Student: The target is the ribosomal processing cysteine protease Prp, from unclassified Mycoplasmatales.

Target sequence: MTCLLYKLDKKNNFQCITIKGHANYTKTKKDIVCAAISAITNGTVNFLQLHYENDCKIYYQSANISIYPLNNNFECQLCLRLMFYQLENIANFYPDYLKISNTQIFERVT

Starting nanobody, numbered sequentially: QVQLVESGGGLVQAGGSLRLSCAASERISSFYAMGWFRQAPGKEREFVAAIRWLRGYTDYADSVKGRFTISRDNNKNTISLQMNSLKPEDTAVYYCAAGKSGGNQRKEEYYDHWGQGTQVTVSS

Folding the sequences together gives this model.
């Protein structure tokens, strides 16, 4: 199961989005849902890295992608809202594959 | 502890309208979604409507679509259910619910907090 964790600021801008876990936790070789999640996530991340590298910081860790907006750039936030909406549709139709959670837990910097 | 308090229930003739309200003790922006469920006597509790906080995206049970409207008010920290063209089949206890998780928002398992319910009775 894939999890989308997000956090908003007071103005409803994304402070963080983390997409974590394997898309195929129940293992299917041709799982179209997991392919759709990967295409949406990687397409958005690749676009942000190419065009907005100074506005978003992206971290890859194992099976996790974390996106941290560095500012409230309108276009970066719009891309993240589009990605979120597309993933939200997948979670609505395929809840066994994607769970979305609004989190208030701050990641600690060590 | 999160508390949800419904209001606005009552008795109404068929074809009439009611507006339910749900007040939350916690900021509603801290949830992923809020919704309304209902339970008629002798029946299982069923989904009525949901609203997702960030997008304001709404979903409705087929039986109420076009007649009911869910909305939110950040300033009053409430959600509402406007119920128009009421039918006797809409008679039930209506529950407000809130959850931090999303997926199939028609399922009760995505809601962590529930109100005590408010009675809606629609006479013929």
């Amino acid at each position: 199961m894939t999890c989308l964790l997000y956090k908003l600021d007071k103005k409803n801008n994304f402070q963080c989005i983390t997409i974590k876990g394997h898309a195929n936790y129940t293992k299917t070789k041709k799982d179209i849902v997991c392919a759709a999640i990967s295409a949406i996530t990687n397409g958005t991340v690749n676009f942000l890295q190419l065009h907005y590298e100074n506005d978003c910081k992206i971290y890859y860790q194992s099976a996790n992608i974390s996106i941290y907006p560095l500012n409230n750039n309108f276009e970066c936030q719009l891309c993240l809202r589009l990605m979120f909406y597309q993933l939200e549709n997948i979670a609505n139709f395929y809840p066994d594959y994607l769970k979305i959670s609004n989190t208030q837990i701050f990641e600690r910097v060590t | 502890q999160v508390q949800l308090v419904e209001s606005g229930g009552g008795l109404v003739q068929a074809g009439g309208s009611l507006r339910l309200s749900c007040a939350a003790s916690e900021r509603i922006s801290s949830f992923y979604a809020m919704g309304w469920f209902r339970q008629a006597p002798g029946k299982e509790r069923e989904f009525v409507a949901a609203i997702r906080w960030l997008r304001g995206y709404t979903d409705y049970a087929d039986s109420v679509k076009g007649r009911f409207t869910i909305s939110r008010d950040n300033n009053k920290n409430t959600i509402s259910l406007q119920m128009n063209s009421l039918k006797p089949e809409d008679t039930a206890v209506y529950y407000c619910a809130a959850g931090k998780s999303g997926g199939n928002q028609r399922k009760e398992e995505y809601y962590d907090h529930w109100g005590q319910g408010t009675q809606v009775t629609v006479s013929s």

All structures and binding effects discussed here come from prediction, not laboratory measurement.

What does the nanobody mutation Y32->W do?

Tutor: The calculation strongly disfavors it. In CDR1, Y32 rests against target Y6, E88 and I100 and hydrogen-bonds to E88. Tryptophan, bulkier and lacking the hydroxyl, may not fit, and no reliable complex emerges.

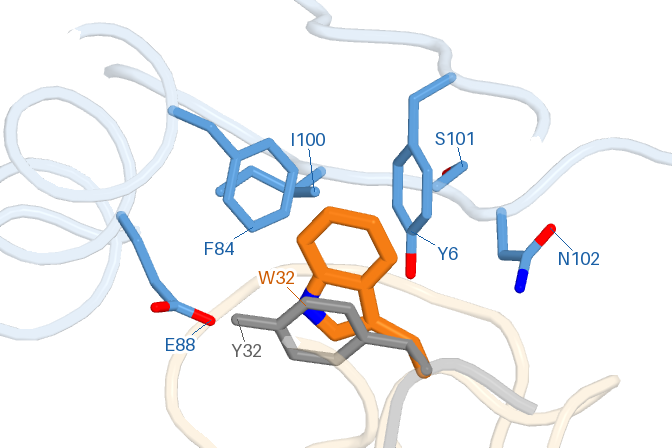
Y32->W overlaid on the parent pose near target Y6, E88 and I100, with old side chains gray, new ones orange and target residues blue. Each close-up shows one of several predicted models, with close polar atoms joined by dashes; the text goes by what most predictions agree on, which may be fewer bonds.

Student: What about Y57->H + G102->S?

Tutor: This variant is a better predicted binder and becomes the parent sequence. In CDR3, S102 keeps glycine's backbone pairing with target I100, adding packing and another hydrogen bond there. Neither residue at CDR2 position 57 makes steady contact. Serine plausibly helps, but its effect isn't isolated.

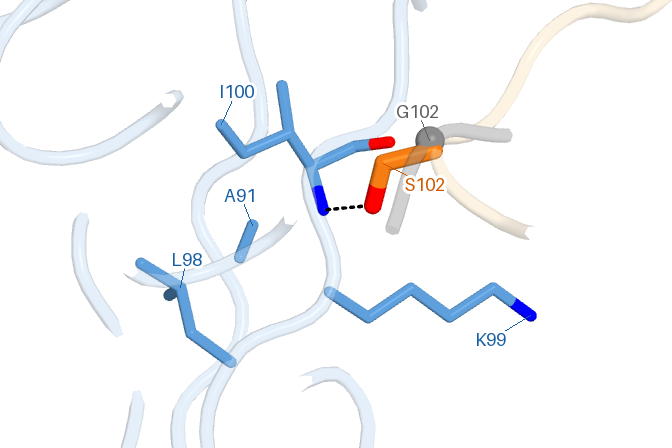
G102->S beside target K99 and I100.

Student: And R52->P + R55->I in CDR2?

Tutor: Expect a much weaker binder. Both arginines form salt bridges with E88 on a target helix. P52 makes no steady contact, while I55 lies against target R81, F84 and Y85. That packing apparently cannot make up for losing both charge pairs.

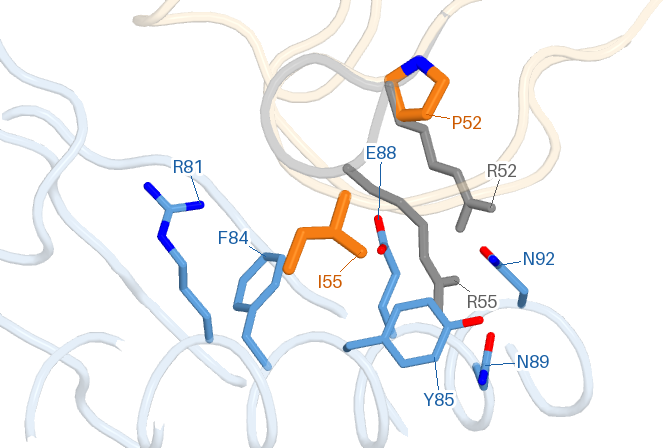
R52->P + R55->I near target F84, Y85 and E88.

Student: How does S101->E fare?

Tutor: Predicted binding is essentially unchanged, so the parent sequence stays. Like serine, this CDR3 glutamate touches target K99 and hydrogen-bonds to the target's own S101. No salt bridge with the lysine appears.

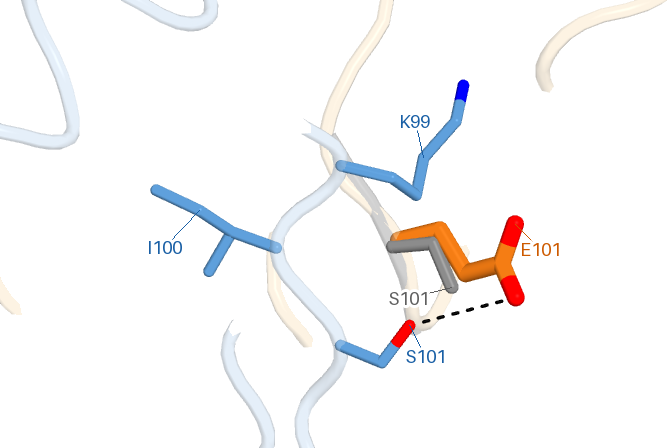
S101->E beside target K99 and S101.

Student: Next is Y32->E + R55->E.

Tutor: It is a far poorer predicted binder, with no dependable placement. Both replaced residues bond to target E88, so two acids here probably repel it, besides sacrificing the tyrosine's packing.

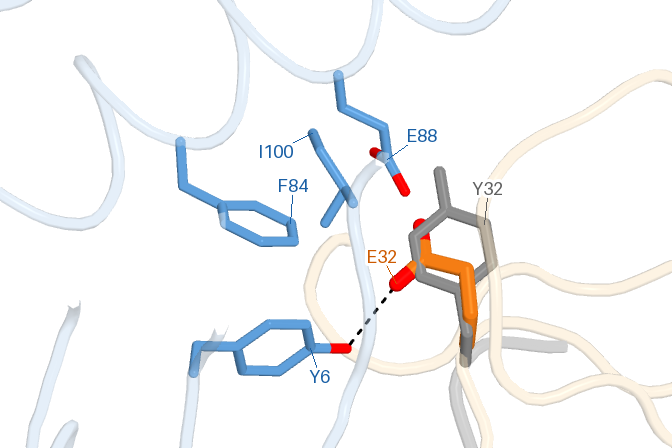
Y32->E near target Y6, E88 and I100.

Student: What happens with S29->G + S30->L + Y32->I?

Tutor: This variant is heavily disfavored by the calculation, and its pose is uncertain. Both serines make backbone hydrogen bonds to target N102. Reshaping the loop could disturb those, though losing the tyrosine might be enough.

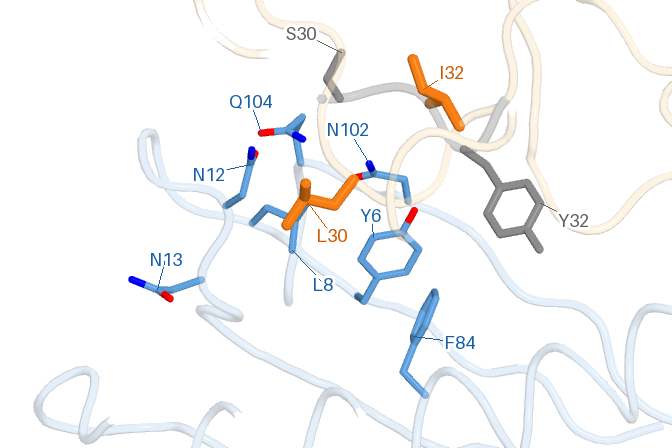
S30->L + Y32->I overlaid on the parent pose near target Y6 and N102.

Student: And S30->E?

Tutor: The calculation rates it about level with the parent sequence, which is kept. The bond to target N102 survives, presumably because it uses the nanobody's backbone rather than its side chain.

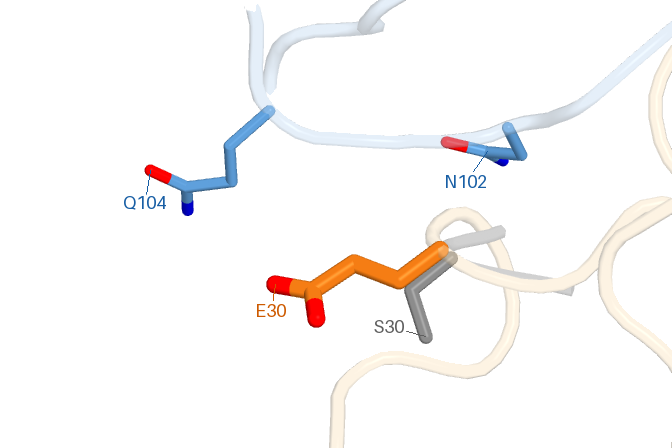
S30->E beside target N102 and Q104.

Student: What does Y32->T do?

Tutor: It is expected to bind far more weakly, and no convincing complex forms. Threonine has a hydroxyl, but is probably too short to reach target E88 or fill the space by Y6 and I100.

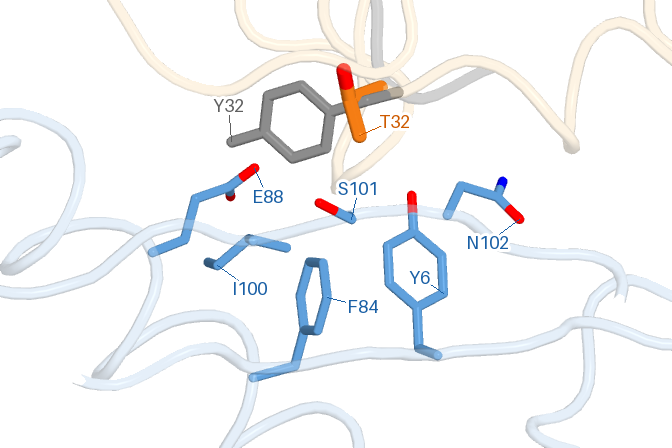
Y32->T overlaid on the parent pose near target Y6, E88 and I100.

Student: How about F31->Y + Y32->L + S102->R?

Tutor: Predicted binding falls sharply, leaving no trustworthy pose. F31 normally makes a backbone bond to target N102. Leucine cannot reproduce Y32's bond to target E88, and arginine may crowd target I100, but their effects are inseparable here.

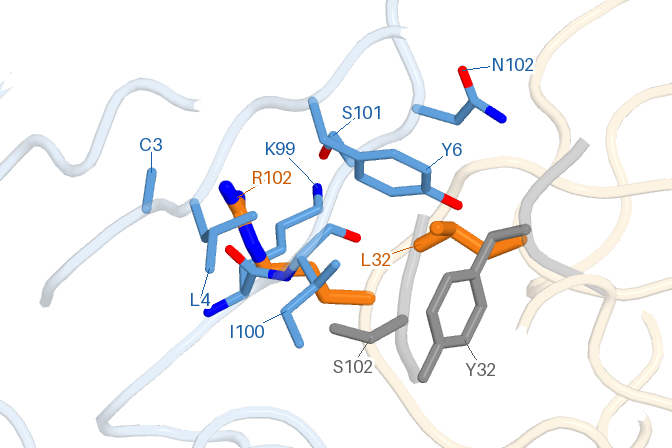
Y32->L + S102->R overlaid on the parent pose near target Y6 and I100.

Student: What about S29->N?

Tutor: The calculation favors it, making this the new parent sequence. Asparagine retains the backbone bond to target N102, packs against L8, and hydrogen-bonds to N12 and the D9 backbone. Nanobody R27 also gains contact with target K10. The longer amide seems suited to this target loop's polar groups.

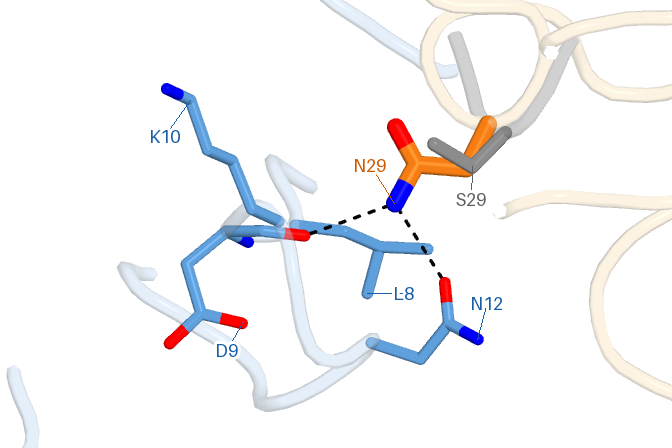
S29->N among target L8, D9, K10 and N12.

Student: And S30->R + Y32->R?

Tutor: A much poorer predicted binder results, with no settled pose. Arginine might seem a partner for target E88, but it lacks Y32's ring for packing on target Y6 and I100. R30, replacing a serine bonded to target N102, could also contribute.

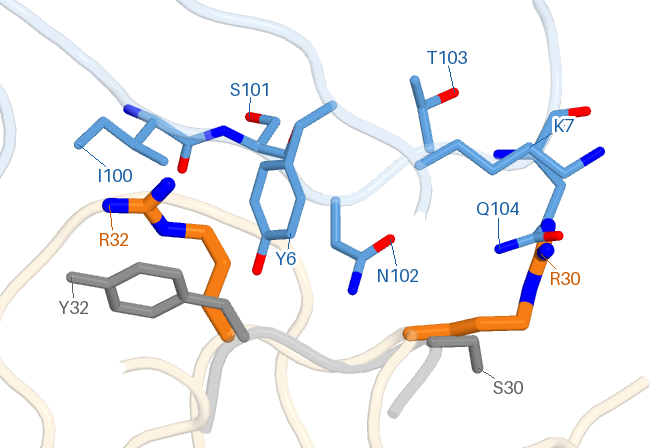
S30->R + Y32->R overlaid on the parent pose near target Y6, I100 and N102.

Student: What does R52->D do?

Tutor: It is strongly disfavored by the calculation, and cannot be placed reliably. R52 forms a salt bridge with target E88 and a hydrogen bond with N92. The short, negative aspartate likely turns attraction into repulsion.

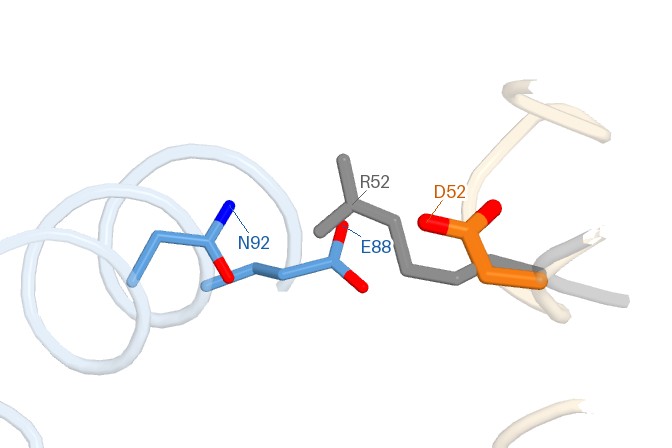
R52->D overlaid on the parent pose beside target E88 and N92.

Student: Next is I28->T + R55->T + K100->R.

Tutor: This is expected to be a stronger binder, and it becomes the parent sequence. T55 trades arginine's salt bridge with target E88 for a hydrogen bond and packs against F84, Y85 and E88, so position 55 evidently needs no charge. In CDR3, R100 keeps the backbone pairing with target N102 and adds contact with Q104. Position 28 still has no steady partner. No single mutation can take the credit.

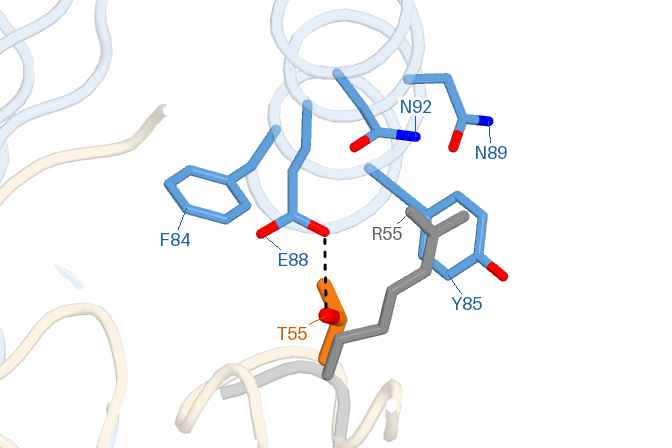
R55->T beside target F84, Y85 and E88.

Student: What about R27->N + R52->D + R100->L?

Tutor: The variant is expected to be a much weaker binder. N27 loses arginine's contacts with target L8 and K10, and D52 puts negative charge beside target E88. L100 keeps the backbone pairing and exchanges target Q104 for I105 and F106, apparently too little compensation.

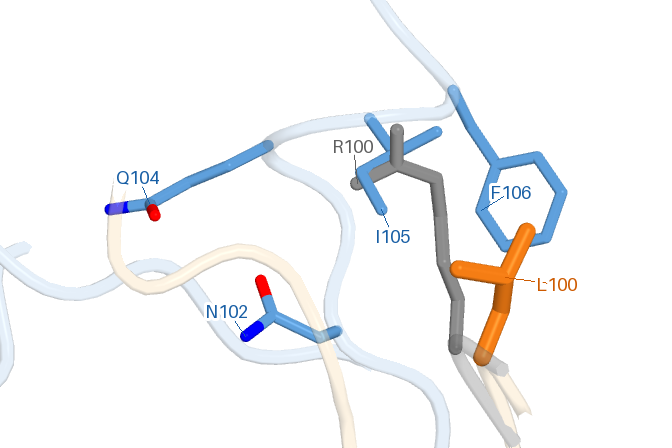
R100->L near target N102, Q104, I105 and F106.

Student: And R27->W + N29->H + S101->Y?

Tutor: The calculation disfavors it by a wide margin and finds no credible pose. Rings replace the residues hydrogen-bonding to target L8, D9, N12 and S101. Crowding is plausible, but the cause is unresolved.

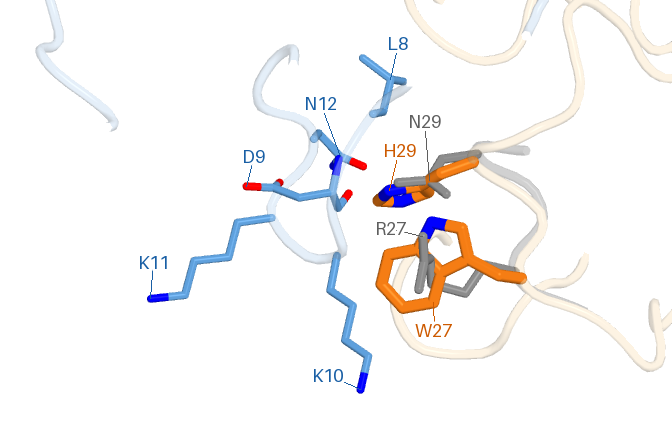
R27->W + N29->H overlaid on the parent pose near target L8, D9 and N12.

Student: How does Y32->I + R100->L fare?

Tutor: It is a far poorer predicted binder. I32 still touches target Y6 and I100 but loses E88. L100 meets target I105 but no longer pairs with N102. Nanobody S30 and F31 also lose their bonds to N102, and R27 its bond to target L8, suggesting that hydrophobic contact alone cannot hold the loops in register.

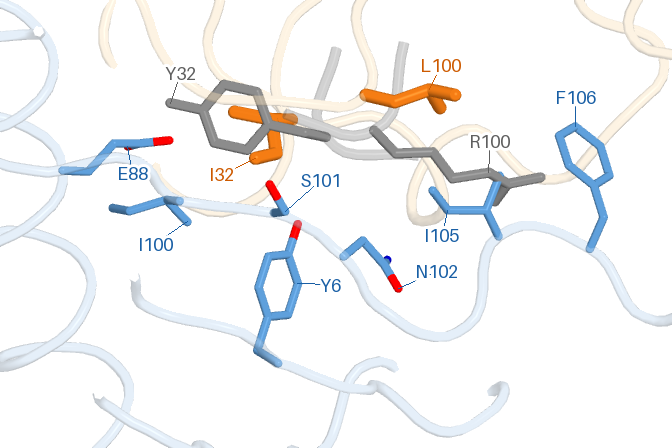
Y32->I + R100->L near target Y6, E88, I100 and I105.

Student: Which design is best overall?

Tutor: The one carrying I28->T + S29->N + R55->T + Y57->H + K100->R + G102->S. It is a far better predicted binder than the start, with a confidently modelled interface.

Final sequence: QVQLVESGGGLVQAGGSLRLSCAASERTNSFYAMGWFRQAPGKEREFVAAIRWLTGHTDYADSVKGRFTISRDNNKNTISLQMNSLKPEDTAVYYCAAGRSSGNQRKEEYYDHWGQGTQVTVSS

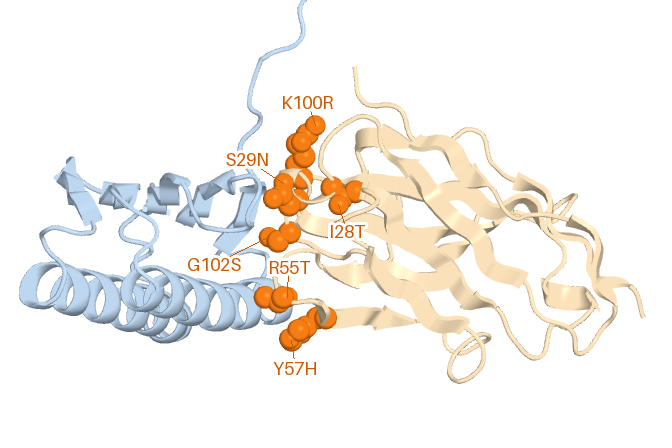
The final complex, with the target pale blue, the nanobody pale orange and side chains differing from the start as orange spheres.

Student: What does this target want from a binder?

Tutor: The predictions favor surrounding target E88 with nanobody Y32's ring and hydroxyl, R52's positive charge and a hydrogen-bond donor such as T55. Beside them, W53 and L54 cover target L8, L54 also meets F14 and F84, and H57 now bonds to Y85.

They also favor backbone bonds to target I100 and N102, from nanobody positions 29 to 31, 100 and 102. The best design uses arginine at 100 and a small serine at 102, while asparagine at 29 and arginine at 27 engage the target's L8 to N12 stretch.

Positions 30 and 101 accept glutamate without predicted gain. Avoid acids facing target E88 and replacements for Y32 or R52, all of which fare badly in these predictions. Leucine at 100 and rings at 27, 29 and 101 also look risky, though they appear only alongside other mutations.